Interviewer: The target is a tRNA-specific adenosine deaminase from Verrucomicrobiota: MEAGAEDIRWMEAALEQARSAAEKGEVPVGALVVCGSRIVGQGGNSMELFRDALAHAEMQALREAQARIGDWRLEGCTLYVTKEPCPMCAGAALQTRISRIVYGLADPRFGAVESRWRLCEGTNRRVDVSGGLLAGESLALLQRFFTAVRRRKKSVASARAARYLGSRFYGG

The starting binder, our first reference, is a 113-residue nanobody: QVQLQESGGGLVQAGGSLRLSCAASGNTLGVNPMGWYRQAPGKEREFVAAINFDGRTNYADSVKGRFTISRDNAKNTVYLQMNSLKPEDTAVYYCASLSSSYWGQGTQVTVSS

The predicted pose of the binder on its target:
């Protein structure tokens, strides 16, 4: 099923969550759950903040959607995510009965809905999957983030070395 | 639509305490990670503290042992207890929903020496 104009608007909102995650020092992945033309869940990565490998954008968006709807079943809802879901998040989408997944940037290494695995196929439930939506924007955010992380690691290593050698002061 | 309103700021002597409150409306507070950030004049906004749905917390190194984040889901409110305040803690403090781009208006904390 092809992406429409509404899908673009929702993916733009997911990208805003990704930008917000980057501002907070997280890998810039954002997610939304939309039901009946309304956002019922949203999230960005928070793995570093909470030291939690399970704190993916999709997981937060699905958790909020369930709480807002008052049901664990998200039938008729669409999950939008700026990067292809990994096996954990694809499994969570299946478990919560999401009807449709729209993702941005494909993930050749860990993408679980089309690229590396196709976990949504062969189940008792049909899940519509579409990818590539605003993928260039997602890629640009990820590239910018990892460039900044490399620069910060150099700076942090310098500061740690100074502290280890007895220095108590920040460099300028 | 989510609205966040901070309160509890003010002027306090070094070594003193304040408790900041963040009232949330239209938010599923019990499942959303919430946080406090602060911004001193001429500086970038910096992380202070966060609390996740399961009660897991994290703190900036500069406030560990002095500040405590908590929440009361029945009141839809997040708190920041600030003890042993230092002049360096002077800033506007912002409440944030960490799964979205919503921020409060901020509350001023001023710590005099």
């Amino acid at each position: 099923m092809e992406a429409g104009a509404e899908d673009i608007r929702w993916m733009e909102a997911a990208l805003e969550q990704a930008r917000s995650a980057a501002e907070k020092g997280e890998v810039p992945v954002g997610a939304l759950v939309v039901c009946g033309s309304r956002i019922v869940g949203q999230g960005g990565n928070s793995m570093e903040l909470f030291r939690d490998a399970l704190a993916h954008a999709e997981m937060q968006a699905l958790r909020e959607a369930q709480a807002r709807i008052g049901d664990w079943r998200l039938e008729g809802c669409t999950l939008y995510v700026t990067k292809e879901p990994c096996p954990m998040c694809a499994g969570a989408a299946l478990q919560t009965r999401i009807s449709r997944i729209v993702y941005g940037l494909a993930d050749p290494r860990f993408g679980a809905v089309e690229s590396r695995w196709r976990l949504c196929e062969g189940t008792n439930r049909r899940v519509d999957v579409s990818g590539g939506l605003l993928a260039g924007e997602s890629l640009a955010l990820l590239q910018r983030f990892f460039t900044a992380v490399r620069r910060r690691k150099k700076s942090v290593a310098s500061a740690r070395a100074a502290r280890y050698l007895g220095s108590r002061f920040y460099g300028g | 639509q989510v609205q966040l309103q901070e309160s509890g700021g003010g002027l306090v002597q070094a070594g003193g305490s304040l408790r900041l409150s963040c009232a949330a409306s239209g938010n599923t507070l019990g499942v959303n990670p919430m946080g406090w950030y602060r911004q001193a004049p001429g500086k970038e906004r910096e992380f202070v503290a966060a609390i996740n749905f399961d009660g897991r917390t994290n703190y900036a190194d500069s406030v560990k042992g002095r500040f405590t984040i908590s929440r009361d889901n029945a009141k839809n409110t997040v708190y920041l207890q600030m003890n042993s305040l230092k002049p360096e803690d002077t800033a506007v403090y912002y409440c944030a929903s960490l799964s979205s781009s919503y921020w409060g208006q901020g509350t001023q904390v001023t710590v005099s020496s």

Where do they meet?

Designer: All structures and binding effects here are computed predictions, not laboratory measurements. Numbering is sequential along each chain, with no antibody scheme. The target's hydrophobic L49 and F50 lie against binder P33, F47, A50, N52, N58 and L98. CDR1 follows the target helix bearing Q60, R63, E64 and A67, CDR2 reaches the target loop at R51 and D52, and CDR3 meets target Q17, S20, K24 and G43.

Interviewer: Does the nanobody bind better with R56F, L98M and S100H?

Designer: No, it is predicted to bind worse. Binder R56 gives up a salt bridge to target D52 and a hydrogen bond to the target's R51 backbone, and phenylalanine finds no lasting partner. Binder M98 keeps the leucine's contacts, while H100 adds a hydrogen bond to target E64. Losing the arginine may outweigh the new contacts, though this mutant doesn't isolate it.

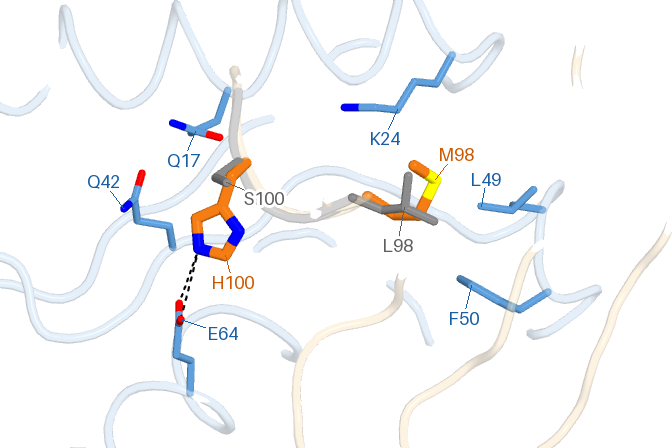
S100H and L98M near target K24, Q42, L49 and E64, with old side chains gray, new ones orange and target residues blue. These views use one predicted model apiece and draw its polar contacts as dashes; the text counts only contacts that most of the models share.

Interviewer: Should T28V with N52D and S99G count as a gain-of-binding mutant?

Designer: No, it loses a great deal of predicted binding and has no reliable placement on the target. In the reference, binder T28, N52 and S99 touch target A67, F50 and Q60, respectively. A charge beside the aromatic ring could be costly, and glycine could loosen CDR3.

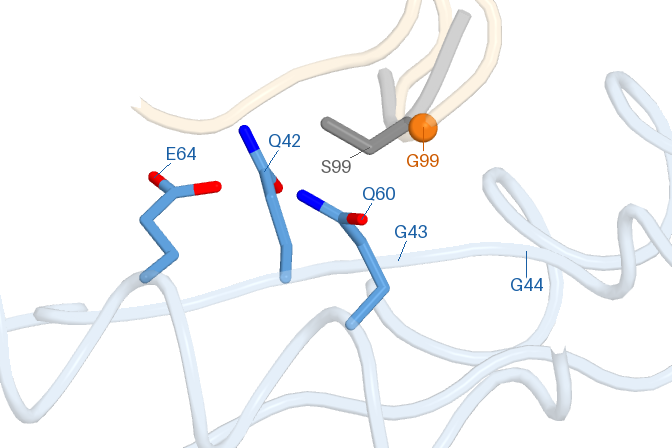
S99G near target Q42, G43 and Q60.

Interviewer: What's the verdict on N58L with S101H?

Designer: Strongly detrimental in the prediction, with no trustworthy bound arrangement. Binder N58 hydrogen-bonds to the backbone of target L49, which a leucine side chain cannot do. Binder S101 only grazes target E16, Q17 and S20. I suspect the lost bond, but can't clear the histidine.

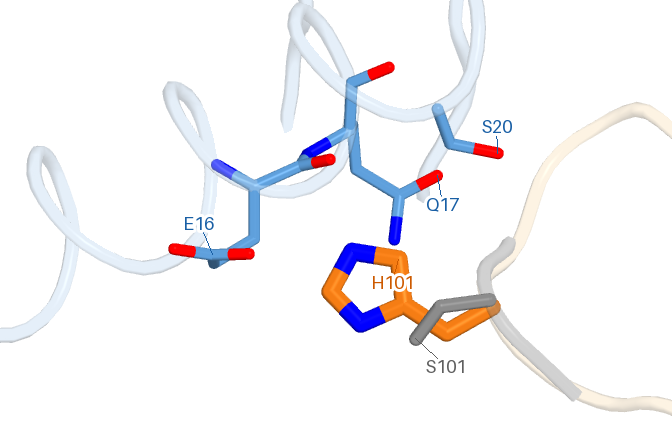
S101H beside target E16, Q17 and S20.

Interviewer: Should I prioritize a mutant with T28P, N58T and S101R?

Designer: No, deprioritize it; predicted binding falls. Binder T58 keeps the bond to the target's L49 backbone, and binder R101 forms salt bridges with target E16 and E23. However, that arginine also approaches the target's positive R19, binder P28 loses target A67, and binder V31 loses target R63. These costs may exceed what the salt bridges return.

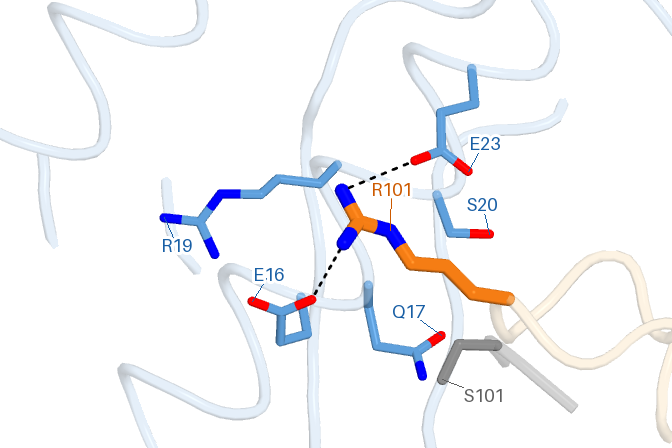
S101R among target E16, R19, S20 and E23.

Interviewer: What happens to binding with G26S, T57N and S99F?

Designer: It is predicted to improve, and this mutant becomes the reference. Binder F99 lies against target G43, G44 and Q60, where the glycines plausibly leave room for a ring, and its backbone bond moves from target G43 to Q17. Binder N57 brushes target F50 and R51, while binder S26 has no stable contact. Elsewhere, binder N32 gains a hydrogen bond to target E64 and binder L98 reaches target F50, though binder Y37 leaves target K24. No single substitution can take the credit.

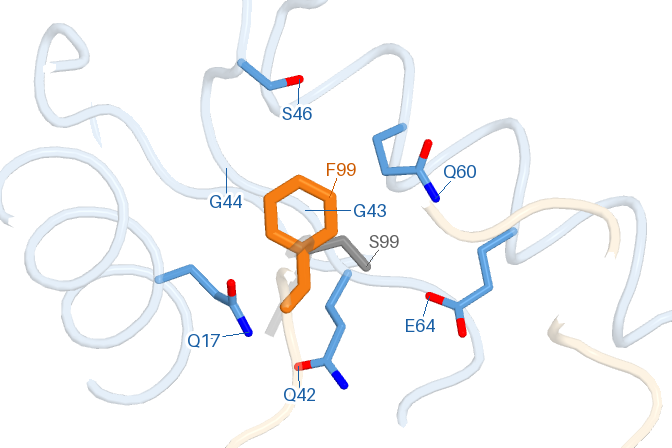
S99F near target Q17, G43, G44 and Q60.

Interviewer: Tell me whether N32L with F99S leaves binding better or worse than this reference.

Designer: Better, as modelled, so both carry forward alongside S26 and N57. Binder L32 gives up the asparagine's hydrogen bonds to target Q60 and E64 but still rests against E64. The binder's restored S99 keeps the backbone bond to target Q17 and touches target Q42. Leucine may suit the carbon portion of the glutamate, and it is easier to remove from water than asparagine, but the contacts alone don't explain the gain.

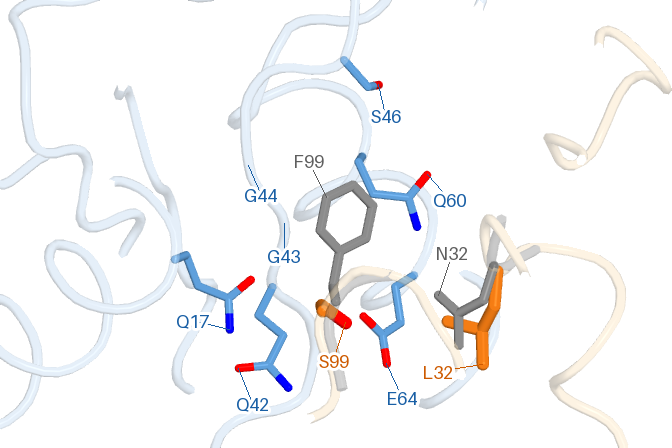
F99S and N32L near target Q17, Q42, Q60 and E64.

Interviewer: Does the new reference bind better with P33I, N57S and S99L?

Designer: No, far worse by prediction, and its position on the target becomes uncertain. Binder P33 normally touches both target F50 and Q60, so a branched isoleucine may disturb that fit or the loop's shape. The binder also changes at S99, beside target Q42, and at the lightly engaged N57, so the cause stays open.

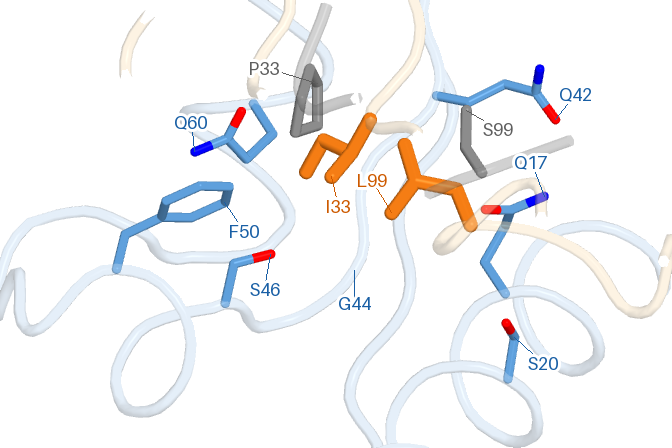
S99L and P33I near target Q17, Q42, F50 and Q60.

Interviewer: Is T28Y with A50W and N52V a gain-of-binding mutant?

Designer: No, computed binding drops sharply, with no dependable complex to inspect. In the reference, binder A50 sits against target L49 and F50, and binder N52 also touches that phenylalanine. Tryptophan may be too large for the alanine's space. Tyrosine likewise adds bulk where binder T28 meets target A67 and R68.

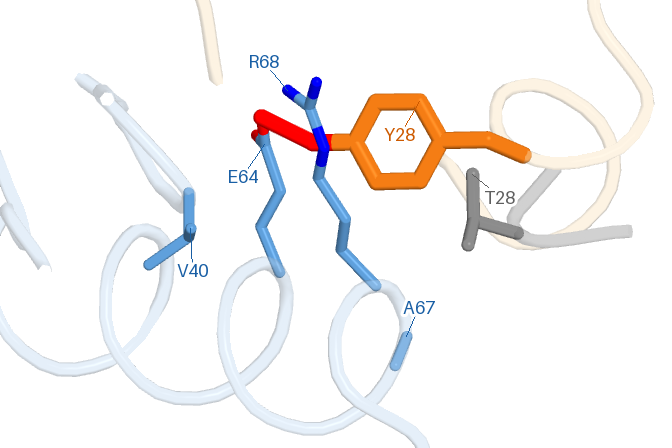
T28Y near target E64, A67 and R68.

Interviewer: Your verdict on L32N, F53L and S99L?

Designer: Highly detrimental to expected binding, and no convincing docking emerges. The mutant removes the binder's L32 from target E64 and its F53 ring from target R63, while enlarging its residue 99. Aromatic rings often pair well with arginine, so losing that one may contribute.

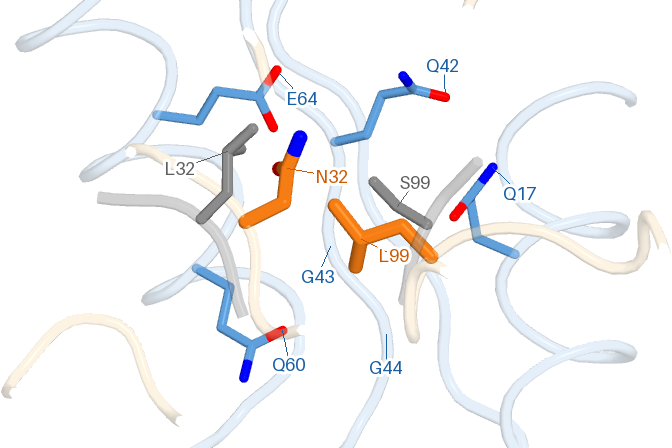
S99L and L32N near target Q17, Q42, Q60 and E64.

Interviewer: Should V31W with N58Y be high on my list to make?

Designer: No, move it down; predicted binding falls steeply, and the bound geometry is unresolved. Binder V31 fits against target R63 and A67 while its backbone bonds to target Q60, and binder N58 bonds to the target's L49 backbone. Large rings could push either pair of partners apart.

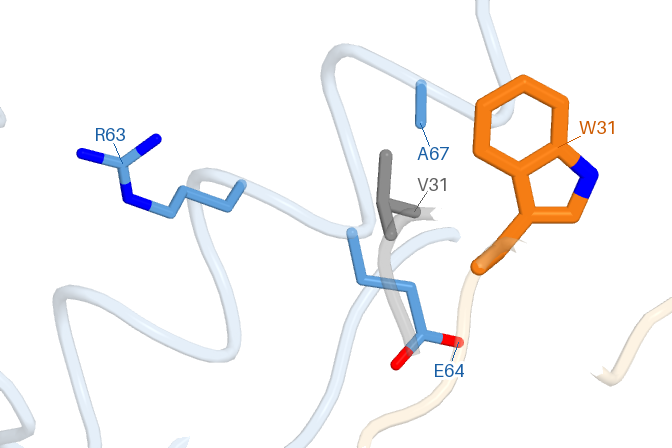
V31W beside target R63, E64 and A67.

Interviewer: What happens if we go with I51L and S99A?

Designer: Modelled binding gets much weaker. Binder L51 only skims target F50, as the isoleucine does. Binder A99 loses the backbone bond to target Q17 and most of its contact with Q42, and binder V31 loses its bond to target Q60. Both bonds use the binder's backbone, so these modest side-chain changes may act by shifting the loops.

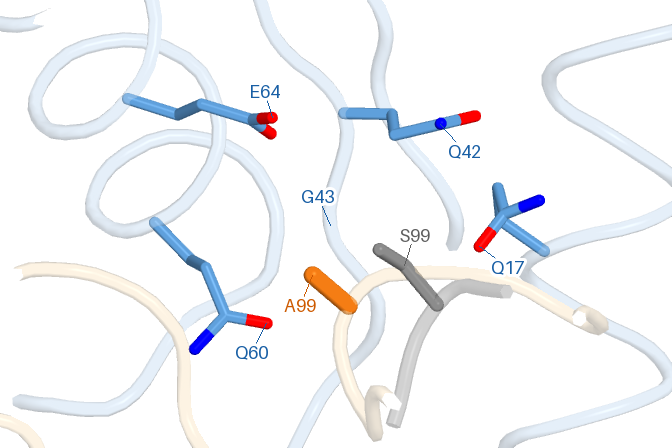
S99A near target Q17, Q42, G43 and Q60.

Interviewer: Is S26G with P33L better or worse than the reference?

Designer: Far worse, the prediction says, with no credible binding mode. Binder S26 makes no lasting contact, and glycine is the starting residue there. That points suspicion toward replacing binder P33 against target F50 and Q60, although the two effects aren't separated.

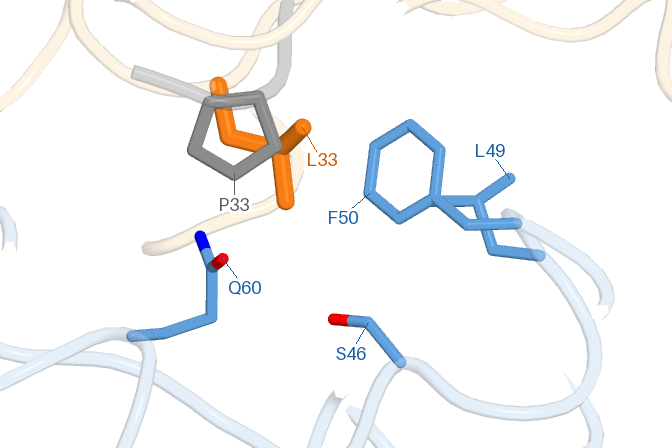
P33L near target L49, F50 and Q60.

Interviewer: Do P33F, N57T and N58R make it bind better?

Designer: No, it is expected to bind much worse. The nanobody shifts on the target. Binder F33 lies along target Q60, R63 and E64 without the proline's contact to target F50, and binder V31 loses target Q60 and A67. Binder R58 keeps the bond to the target's L49 backbone but brings positive charge near target R51, while binder T57 has no steady partner. New contacts from binder L29 to target V40, G41 and Q42 apparently don't compensate.

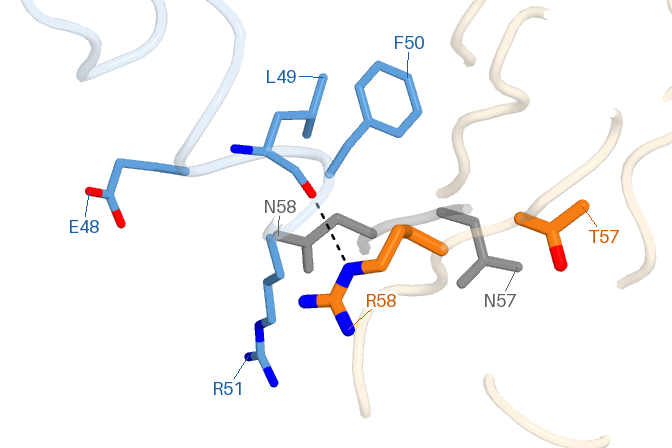
N58R and N57T near target L49, F50 and R51.

Interviewer: Would you call F53E, D54Y and N58W a gain-of-binding combination?

Designer: No, the predicted loss is large, and the complex is too uncertain to read. The mutant removes a possible repulsion between binder D54 and target D52. It also removes the binder's ring against target R63 and its amide bonded to the target's L49 backbone, which may matter more.

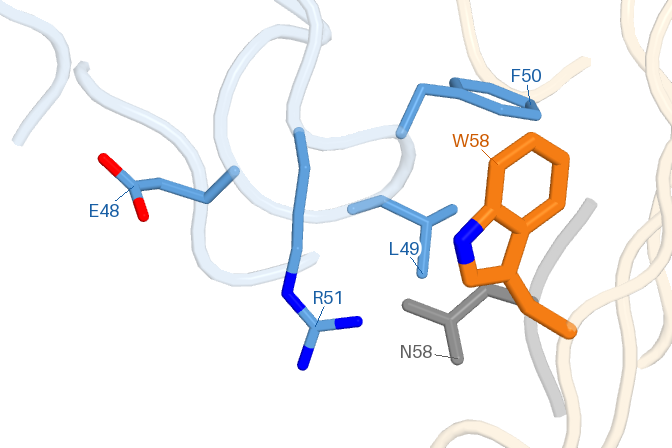
N58W beside target E48, L49, F50 and R51.

Interviewer: And the verdict on V31F, N57T and N58R?

Designer: Very detrimental, as computed. Binder F31 keeps target A67 but loses R63 and the bond to Q60. Binder R58 again approaches the like-charged target R51, while binder T57 just brushes target F50. Binder R56 moves its hydrogen bond from the target's R51 backbone to that of F50 and stops resting on target D52. Repulsion and a poorer CDR1 fit could both contribute.

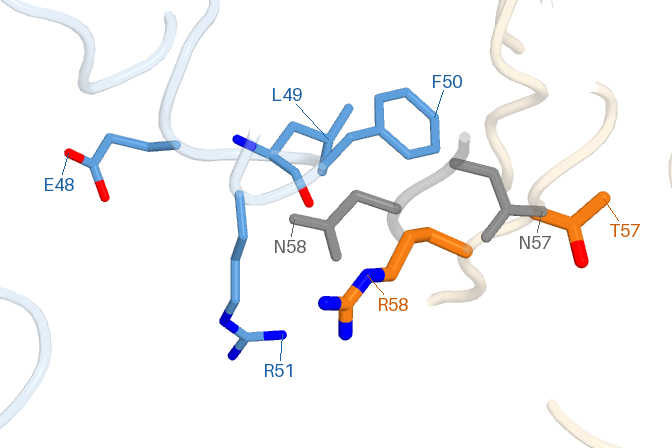
N58R and N57T with target E48, L49, F50 and R51.

Interviewer: Which design comes out best overall?

Designer: The one carrying G26S, N32L and T57N, with position 99 back at its original serine: QVQLQESGGGLVQAGGSLRLSCAASSNTLGVLPMGWYRQAPGKEREFVAAINFDGRNNYADSVKGRFTISRDNAKNTVYLQMNSLKPEDTAVYYCASLSSSYWGQGTQVTVSS

It is predicted to bind far better than the start, with a confidently modelled interface. Of its three substitutions, only N32L makes a firm contact, so some of the benefit may be indirect.

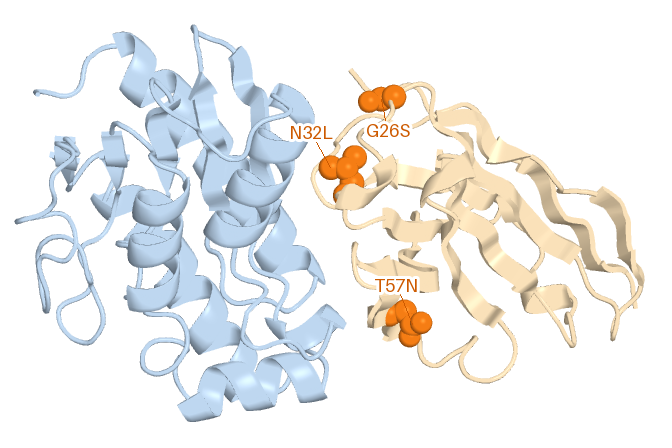
The whole final complex, with the target pale blue, the binder pale orange and the side chains that differ from the start as orange spheres.

Interviewer: So what does this target want from a binder?

Designer: The predictions favor a close fit around target L49 and F50, made by the binder's compact P33, A50 and N52 and hydrophobic F47 and L98. Beside that patch, they favor a neutral amide at binder 58 for the target's L49 backbone, and arginine at binder 56 for target D52 and the R51 backbone. Along the target helix from Q60 to R68, they favor the binder's modest T28 and V31, aliphatic L32 and aromatic F53. At binder 99, serine and phenylalanine both appear in improved mutants, each with a backbone bond to target Q17.

Since every mutant combines substitutions, the cautions are inferences. The predictions argue against replacing binder P33, putting large rings at binder 31, 50 or 58, bringing positive charge near target R51, and disturbing the backbone bonds of binder 31 and 99.